Q: The target is a DUF4087 domain-containing protein from Gammaproteobacteria: MKYFVILVSCIIIFSLWPSWSDGPYEVYWIDGEKSLGYSLGEGAYIRRIESPRKMEANEKYISMYACPDDSCGFYYIDKTKDHQFAEASEFVFGPYTKAKFMELQQTMLLPKLDTE

The starting antibody Fv is: VH: QVQLQESGPGLVKPSETLSLTCTVSGGSIKNRDRLWGWIRQPPGKGLEWIGSISYRGTTYYNPSLKSRVTISVDTSKNQFSLKMNSMTAADTAVYYCAREQKLYFTNPRPRISVVFDYWGQGTLVTVSS VL: QSALTQPPSVSGAPGQRVAISCTGSSAYIGEDNAVHWYQQLPRTAPKLLIYGNSLRRSGVPDRFSGSQSGTSASLVITGLQPEDEADYFCQSYNESVSRSVFGTGTKVTVL

Predicted complex (target, then binder):
């Protein structure tokens, strides 16, 4: 009886583990790869960034550390310029070095990332 | 704004090779979730997909045209190109280049579709002696 | 060989409802295939109108709607306007062979 309750509790915790989301932006898994997607509704989405590892959002921006094509760097998204079929250069910026991104964080008030 | 522009000759002699280039501006051709396509439309008729290419050079062709079509990409120039051999009068058409955006679906199971979300203005290619 | 068949033409008076069918084999229309719709105004390039069976591109009026059932898809225009006079094409993508195919096209005439 005790072990059944503990097992069920662990299953519930894992199934309730928050997937990252912010408005239309959601984390998706495709063939074992993690992606940040833009939801179109009805289970449809467009991929925005591959291999996100760290993400934080505020009202205007999303800050990210991501590794598309196994090449890691810092990125931000300007959410105010994104839309269904937007061109990436209109709203995705990066990759930046850590030093350059920290400078942008201060000057643009980007969401802070845990860079440790 | 992303824009696509076809360029190449408007007149081709029978049996010769058509060569067209699409120049992409206002955005990068290098994107894993996109394909770059060629579509043609004979005057007064419907749309025929010719083929598509990824920025890494993987090609997909309409089987009815595959034997005489080659699509290539030059990421350093932000361009992709179409060559079609052995042109005949039946190949007279408006030729479009287009961006193809991958759509991902979760229901009923994970799957992909493709839409043509930005098109060039088209270029008329006439095959005549 | 067209894999997607549409009626050659449909017509309606301003304010009326018209529907355009798109039929194909289960390789191109079914649970595993979404249908997309394009509007082509005279002497212009096609423009994406409806995608994923029923989702409207931003800026498309809600009088345009799409649906899919079995091996058939439909584009419906309600409140028909003179500016809706155009050619309409369905399109699908077969993921297993990585091929796109366009429908035969339908001319909508506003009377």
């Amino acid at each position: 009886m005790k072990y059944f309750v503990i097992l069920v509790s662990c299953i519930i915790i894992f199934s309730l583990w928050p997937s990252w989301s912010d408005g239309p932006y959601e984390v998706y898994w495709i063939d074992g790869e993690k992606s940040l997607g833009y939801s179109l509704g009805e289970g449809a989405y467009i991929r925005r960034i591959e291999s996100p590892r760290k993400m934080e959002a505020n009202e205007k921006y999303i800050s990210m550390y991501a590794c598309p094509d196994d090449s890691c760097g810092f990125y931000y998204i300007d959410k105010t310029k994104d839309h269904q079929f937007a061109e990436a250069s209109e709203f995705v910026f990066g990759p930046y070095t850590k030093a350059k991104f920290m400078e942008l964080q201060q000057t643009m008030l980007l969401p802070k990332l845990d860079t440790e | 704004q992303v824009q696509l522009q076809e360029s190449g000759p408007g007149l081709v002699k029978p049996s010769e090779t058509l060569s067209l280039t699409c120049t992409v501006s206002g955005g990068s051709i290098k994107n894993r979730d996109r394909l770059w396509g060629w579509i043609r439309q004979p005057p007064g008729k419907g749309l025929e997909w010719i083929g598509s290419i990824s920025y890494r050079g993987t090609t997909y062709y309409n089987p009815s045209l595959k034997s005489r079509v080659t699509i290539s990409v030059d990421t350093s120039k932000n361009q992709f190109s179409l060559k079609m051999n052995s042109m005949t009068a039946a190949d007279t058409a408006v030729y479009y280049c287009a961006r193809e955006q991958k759509l991902y679906f979760t229901n009923p199971r994970p799957r992909i579709s493709v839409v043509f979300d930005y098109w060039g203005q088209g270029t008329l290619v006439t095959v005549s002696s | 060989q067209s894999a997607l068949t549409q009626p050659p033409s449909v017509s309606g008076a301003p304010g009326q409802r018209v529907a355009i069918s798109c039929t194909g084999s289960s390789a191109y229309i079914g649970e595993d295939n979404a249908v997309h719709w394009y509007q082509q105004l005279p002497r212009t390039a096609p423009k994406l109108l409806i995608y994923g069976n029923s989702l409207r591109r931003s800026g498309v009026p809600d009088r345009f709607s799409g649906s899919q059932s079995g091996t058939s898809a439909s584009l419906v225009i309600t409140g028909l306007q003179p500016e809706d006079e155009a050619d309409y094409f369905c399109q699908s993508y077969n993921e297993s062979v990585s091929r796109s195919v366009f429908g035969t096209g339908t001319k909508v005439t506003v009377l």

A: All structures and binding outcomes here are computed predictions, not measurements.

Q: Numbering each chain sequentially, what do VH G26S and VL R57K do?

A: VH Gly26 grazes target Glu87 and Ser89, and VL Arg57 rests against target Phe85. The pair is predicted to be neutral, so the start remains the running best. Both contacts persist, lysine apparently offering Phe85 a similar long side chain.

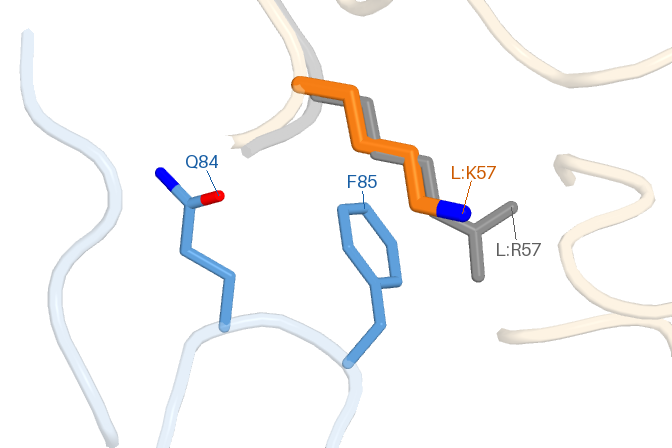
VL R57K near target Gln84 and Phe85, with the old side chain gray, the new one orange and target residues blue. Dashes in these pictures mark polar contacts in a single prediction; the description keeps to bonds found in a majority of the models.

Q: What about VH G27T with VH Y118N?

A: Gly27 brushes target Glu87 and Ser89, and Tyr118 brushes target His83 and Phe85. This trial ranks about level and is not kept. Thr27 hydrogen-bonds to Glu87, but Asn118 loses contact, and VH Arg34 and Arg99 lose hydrogen bonds to the target backbone. Gain and losses may cancel.

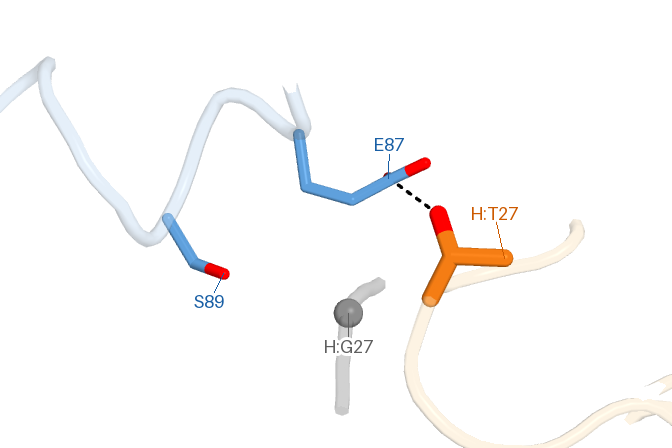
VH G27T beside target Glu87 and Ser89.

Q: And VH G26Y, VH N107D and VL L55V?

A: Gly26 is peripheral, Asn107 skims target Glu42 and Gly43, and Leu55 lies against target Leu40 and Glu42. Predicted affinity is lower, so the swaps are dropped. Tyr26 stays peripheral, Asp107 has no lasting contact, and Val55 keeps only Glu42. Repulsion between Asp107 and Glu42 is one possible cause.

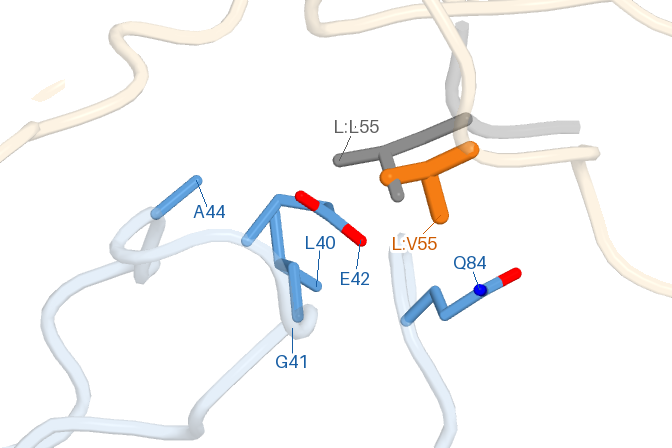
VL L55V with target Leu40, Glu42 and Ala44.

Q: How do VH T106I and VL S54Y fare?

A: Thr106 touches target Tyr28 and Tyr45 and hydrogen-bonds to target Gly43 through both backbone and side chain. Ser54 hydrogen-bonds to target Glu42. The ranking hardly moves, and the start stays. Both hydroxyl bonds give way to packing, which may compensate, while the backbone bond survives.

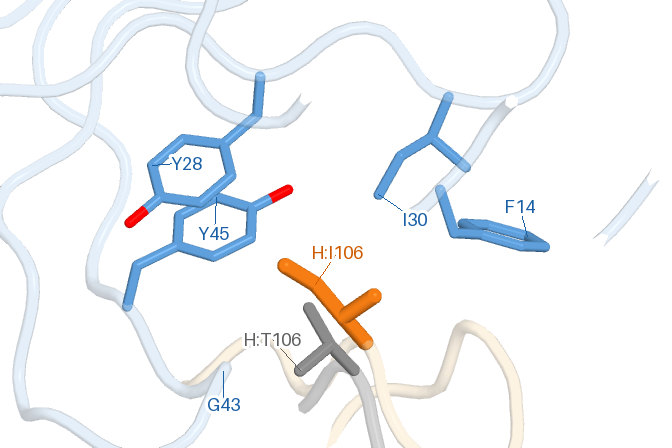
VH T106I among target Tyr28, Gly43 and Tyr45.

Q: What happens with VH Y104W and VL L55K?

A: Tyr104 sits against target Ile30, Tyr45 and Arg47, hydrogen-bonding to Arg47 and the Tyr45 backbone. Leu55 touches target Leu40 and Glu42. Predicted affinity is about unchanged, and neither swap is kept. Trp104 adds target Tyr28 but loses the Arg47 bond, while Lys55 forms a salt bridge with Glu42. Another aromatic ring seems acceptable at 104.

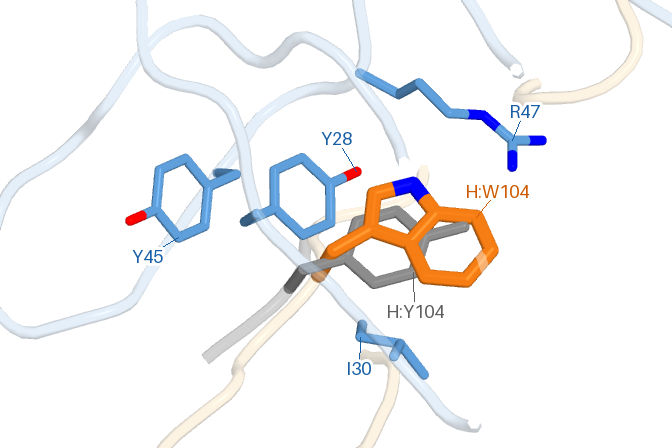
VH Y104W among target Tyr28, Ile30, Tyr45 and Arg47.

Q: What of VH G26V, VL Y51R and VL L55A?

A: Gly26 is at the rim. Tyr51 contacts target Leu40 and Phe85 and hydrogen-bonds to target Gln84, while Leu55 covers Leu40 and Glu42. The set is predicted to be neutral and is left behind. Arg51 reproduces the tyrosine's contacts, Val26 makes none, and Ala55 scarcely reaches Leu40, suggesting that leucine is dispensable at 55.

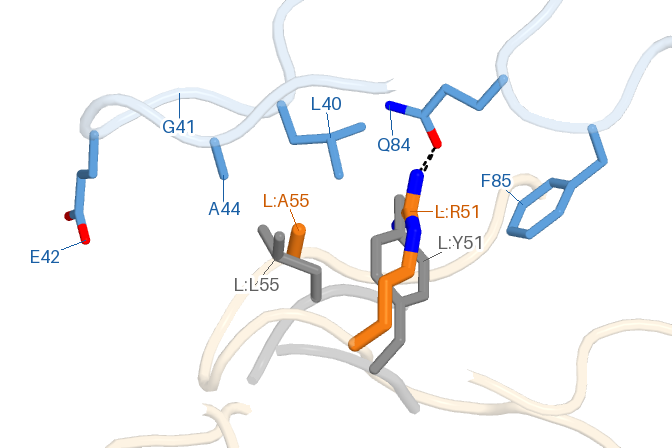
VL Y51R and L55A near target Leu40, Gln84 and Phe85.

Q: How about VH R32K with VL L55F?

A: Arg32 forms salt bridges with target Glu33, Glu50 and Asp69, and Leu55 meets target Leu40 and Glu42. The pair is predicted to boost binding and becomes the running best. Lys32 keeps the Glu50 and Asp69 bridges, Phe55 spreads over target Leu40, Gly41 and Ala44, and VH Pro110 gains target Ile30. The ring may suit that nonpolar patch, though neither swap can be credited alone.

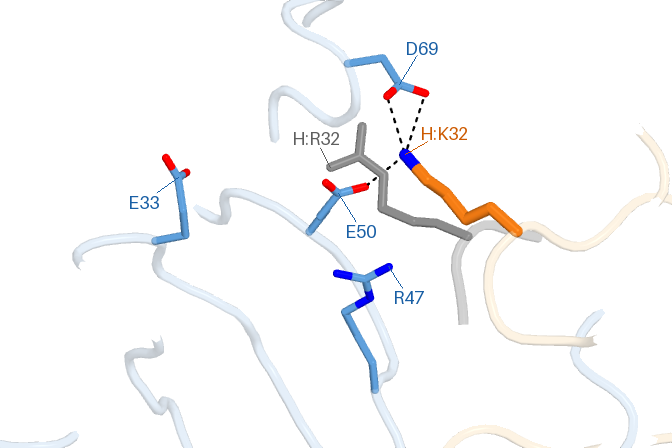
VH R32K with target Glu33, Glu50 and Asp69.

Q: From there, what do VH T106L, VL G30D and VL F55I do?

A: Thr106 holds target Tyr28, Gly43 and Tyr45, Gly30 has no stable contact, and Phe55 covers the target's Leu40 patch. The result is equivalent by the score and is not adopted. Leu106 trades its side-chain hydrogen bond for target Ile30, Asp30 stays clear, and Ile55 keeps only Leu40. Extra packing at 106 may offset less at 55.

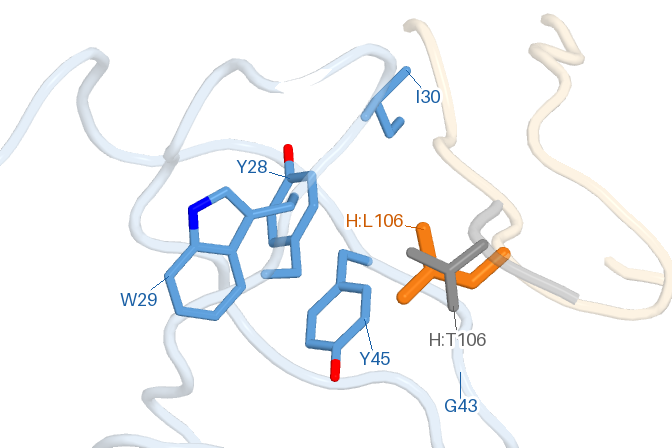
VH T106L among target Tyr28, Ile30, Gly43 and Tyr45.

Q: And VH G26K with VH L103Y?

A: Gly26 lightly touches target Glu87 and Glu90, and Leu103 nestles against target Ile46. Predicted affinity is far lower, so both are discarded. Lys26 only grazes Glu87, while Tyr103 contacts Ile46 and target Leu40. The larger, more polar ring may fit this hydrophobic spot poorly, but the contacts alone do not explain so large a drop.

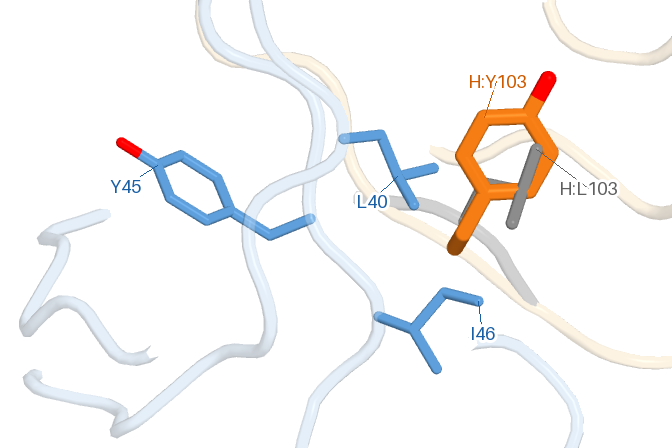
VH L103Y beside target Leu40, Tyr45 and Ile46.

Q: What comes of VH G26N and VL F55M?

A: Gly26 borders target Glu87 and Glu90, and Phe55 lies over target Leu40, Gly41 and Ala44. This trial ranks lower, and the running best stands. Asn26 remains marginal, and Met55 keeps Leu40 and Ala44. Losing the ring may matter, although isoleucine touches less in a neutral trial, so the cause is uncertain.

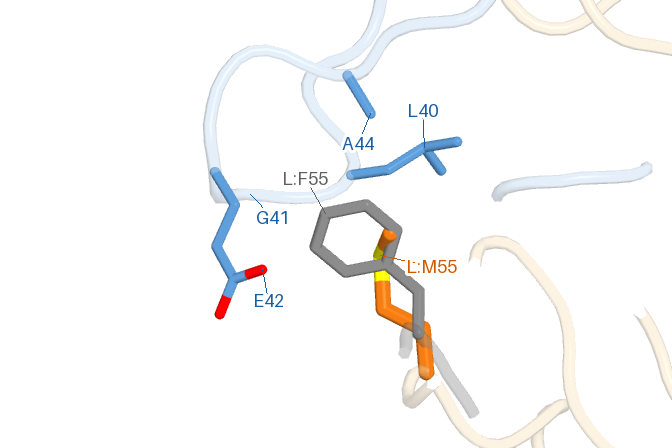
VL F55M with target Leu40, Gly41 and Ala44.

Q: What about VH D33Q and VL F55V?

A: Asp33 leans on target Arg47 and forms a salt bridge with it, while Phe55 covers the Leu40 patch. The swaps are predicted to diminish binding and are dropped. Gln33 still touches Arg47 and hydrogen-bonds to target Glu50, but the bridge is gone, as is VH Tyr104's bond to Arg47. Val55 hardly reaches the target. Lost charge pairing and lost packing could both contribute.

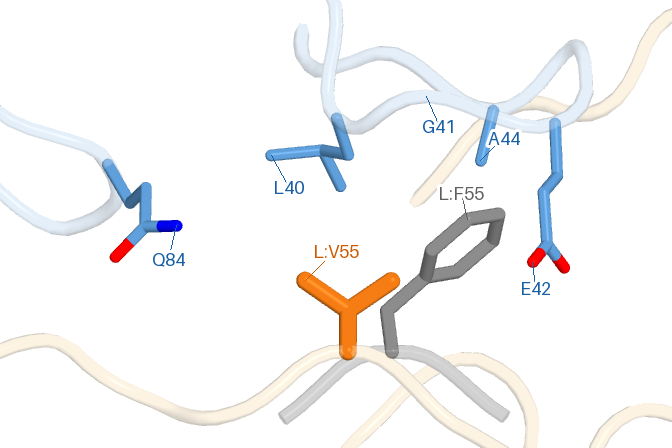
VL F55V near target Leu40, Gly41, Ala44 and Gln84.

Q: How do VH Y104R and VH D117E compare?

A: Tyr104 now lies against target Tyr28, Ile30 and Arg47, and Asp117 against target Phe85. The pair is inferior by the score and is not kept. Glu117 retains Phe85, but Arg104 loses Tyr28 and Ile30 and puts a positive charge beside Arg47, a likely penalty. VH Arg56 also loses its salt bridge to target Asp69.

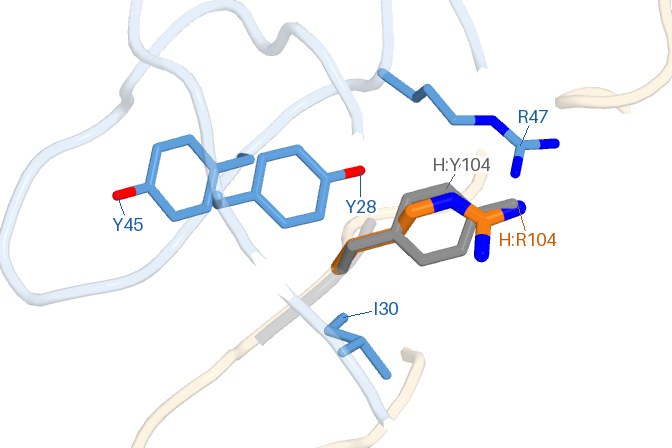
VH Y104R among target Tyr28, Ile30, Tyr45 and Arg47.

Q: And VH R34Q with VH N107L?

A: Arg34 pairs with target Glu87 and hydrogen-bonds to the backbone of target Ala86. Asn107 skims target Glu42 and Gly43. This design ranks higher and becomes the running best. Gln34 makes no lasting contact and Leu107 still only skims, so the contacts do not explain the gain. An exposed salt bridge can be worth little, because water competes for both charges.

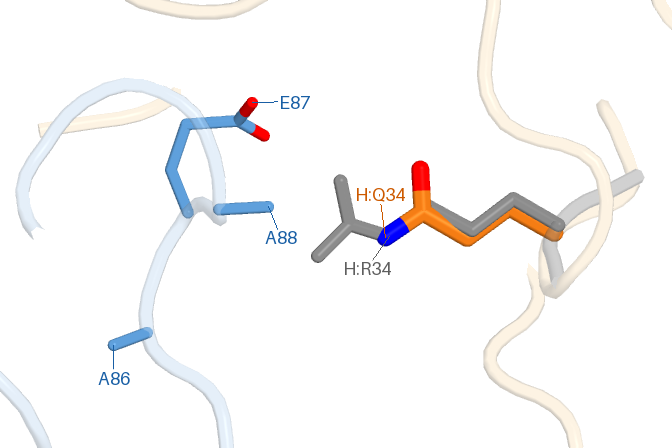
VH R34Q near target Ala86, Glu87 and Ala88.

Q: What do VH F105L, VL Y51R and VL F55M do?

A: Phe105 touches target Ala44, Tyr51 meets target Leu40, Gln84 and Phe85, and Phe55 here covers target Leu40, Gly41 and Glu42. The set is predicted to be deleterious and is discarded. Leu105 keeps Ala44 and Met55 touches Leu40 and Ala44, but Arg51 loses Phe85, as do VH Arg99 and Gln101. Since Y51R also appears in a neutral trial, the cost may come from removing several rings together.

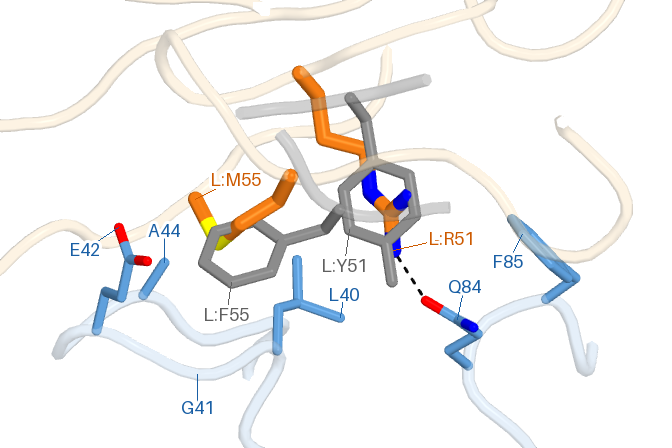
VL F55M and Y51R with target Leu40, Ala44, Gln84 and Phe85.

Q: How about VH Q34Y, VH Y104F and VL A34P?

A: Neither VH Gln34 nor VL Ala34 holds a contact. Tyr104 sits against target Tyr28, Ile30 and Arg47, hydrogen-bonding to the arginine. The trio is predicted to be beneficial and becomes the running best. VH Tyr34 hydrogen-bonds to the backbone of target Ala88, Phe104 keeps the packing without the hydroxyl bond, and VL Pro34 stays off the target. The new bond may help, though no swap is isolated.

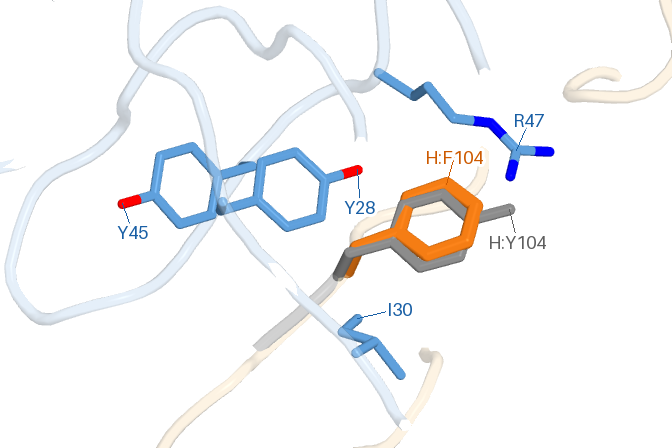
VH Y104F among target Tyr28, Ile30, Tyr45 and Arg47.

Q: What happens with VH K32L, VH F104M and VL S58I?

A: Lys32 bridges target Glu50 and Asp69, Phe104 contacts target Tyr28, Ile30 and Arg47, and Ser58 grazes target Gln84. Predicted affinity is lower, so the running best stays. Ile58 now presses against Gln84, but Leu32 loses both bridges and Met104 trades Ile30 and Arg47 for packing against target Tyr45. The missing charge and ring probably outweigh the gains.

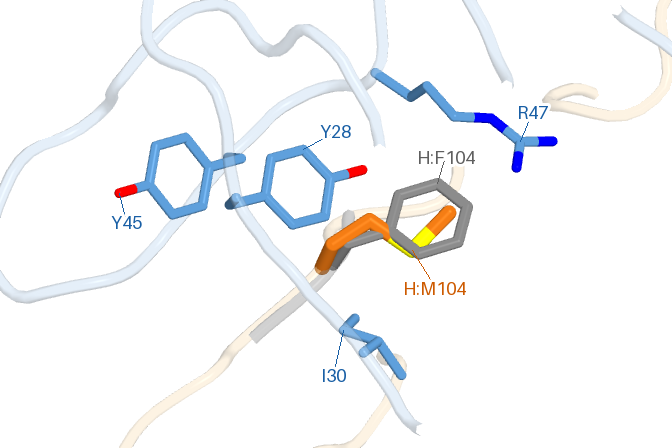
VH F104M among target Tyr28, Ile30, Tyr45 and Arg47.

Q: Which design is best overall?

A: It carries VH R32K, R34Y, Y104F and N107L with VL A34P and L55F. It ranks far higher than the start, with a confidently predicted interface: VH: QVQLQESGPGLVKPSETLSLTCTVSGGSIKNKDYLWGWIRQPPGKGLEWIGSISYRGTTYYNPSLKSRVTISVDTSKNQFSLKMNSMTAADTAVYYCAREQKLFFTLPRPRISVVFDYWGQGTLVTVSS VL: QSALTQPPSVSGAPGQRVAISCTGSSAYIGEDNPVHWYQQLPRTAPKLLIYGNSFRRSGVPDRFSGSQSGTSASLVITGLQPEDEADYFCQSYNESVSRSVFGTGTKVTVL

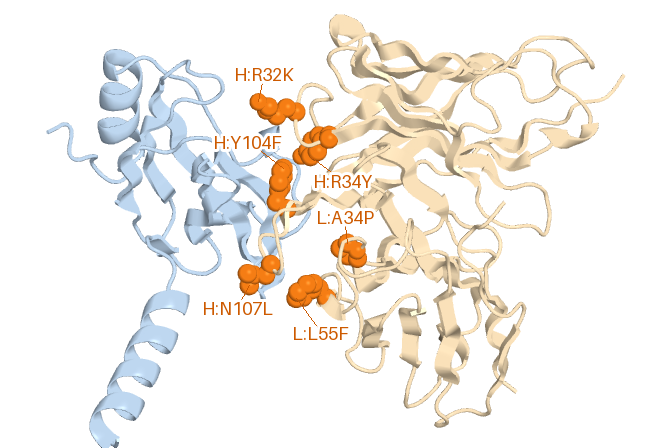
The final complex, with the target pale blue, the binder pale orange and side chains that differ from the start as orange spheres.

Q: What does this target want from a binder?

A: The predictions favor a hydrophobic VH CDR3 whose backbone, at 104 and 106, pairs with target Tyr45 and Gly43. They favor leucine at VH 103 against target Ile46 and an aromatic ring at VH 104, while VH 106 tolerates threonine, isoleucine or leucine. In VH CDR1 they favor a positive residue at 32 for target Glu50 and Asp69, aspartate at 33 for target Arg47, and possibly tyrosine at 34.

The best model lays VL Phe55 over target Leu40 and Gly41. It surrounds target Phe85 with VH Gln101, Val115, Asp117 and Tyr118 and VL Leu48, Tyr51 and Arg57, while VH Arg99 pairs with target Glu87.

Because the swaps come in groups, each preference is an inference. With that caution, the predictions disfavor tyrosine at VH 103, arginine or methionine at VH 104, removing the charge at VH 32 or 33, and valine or methionine at VL 55.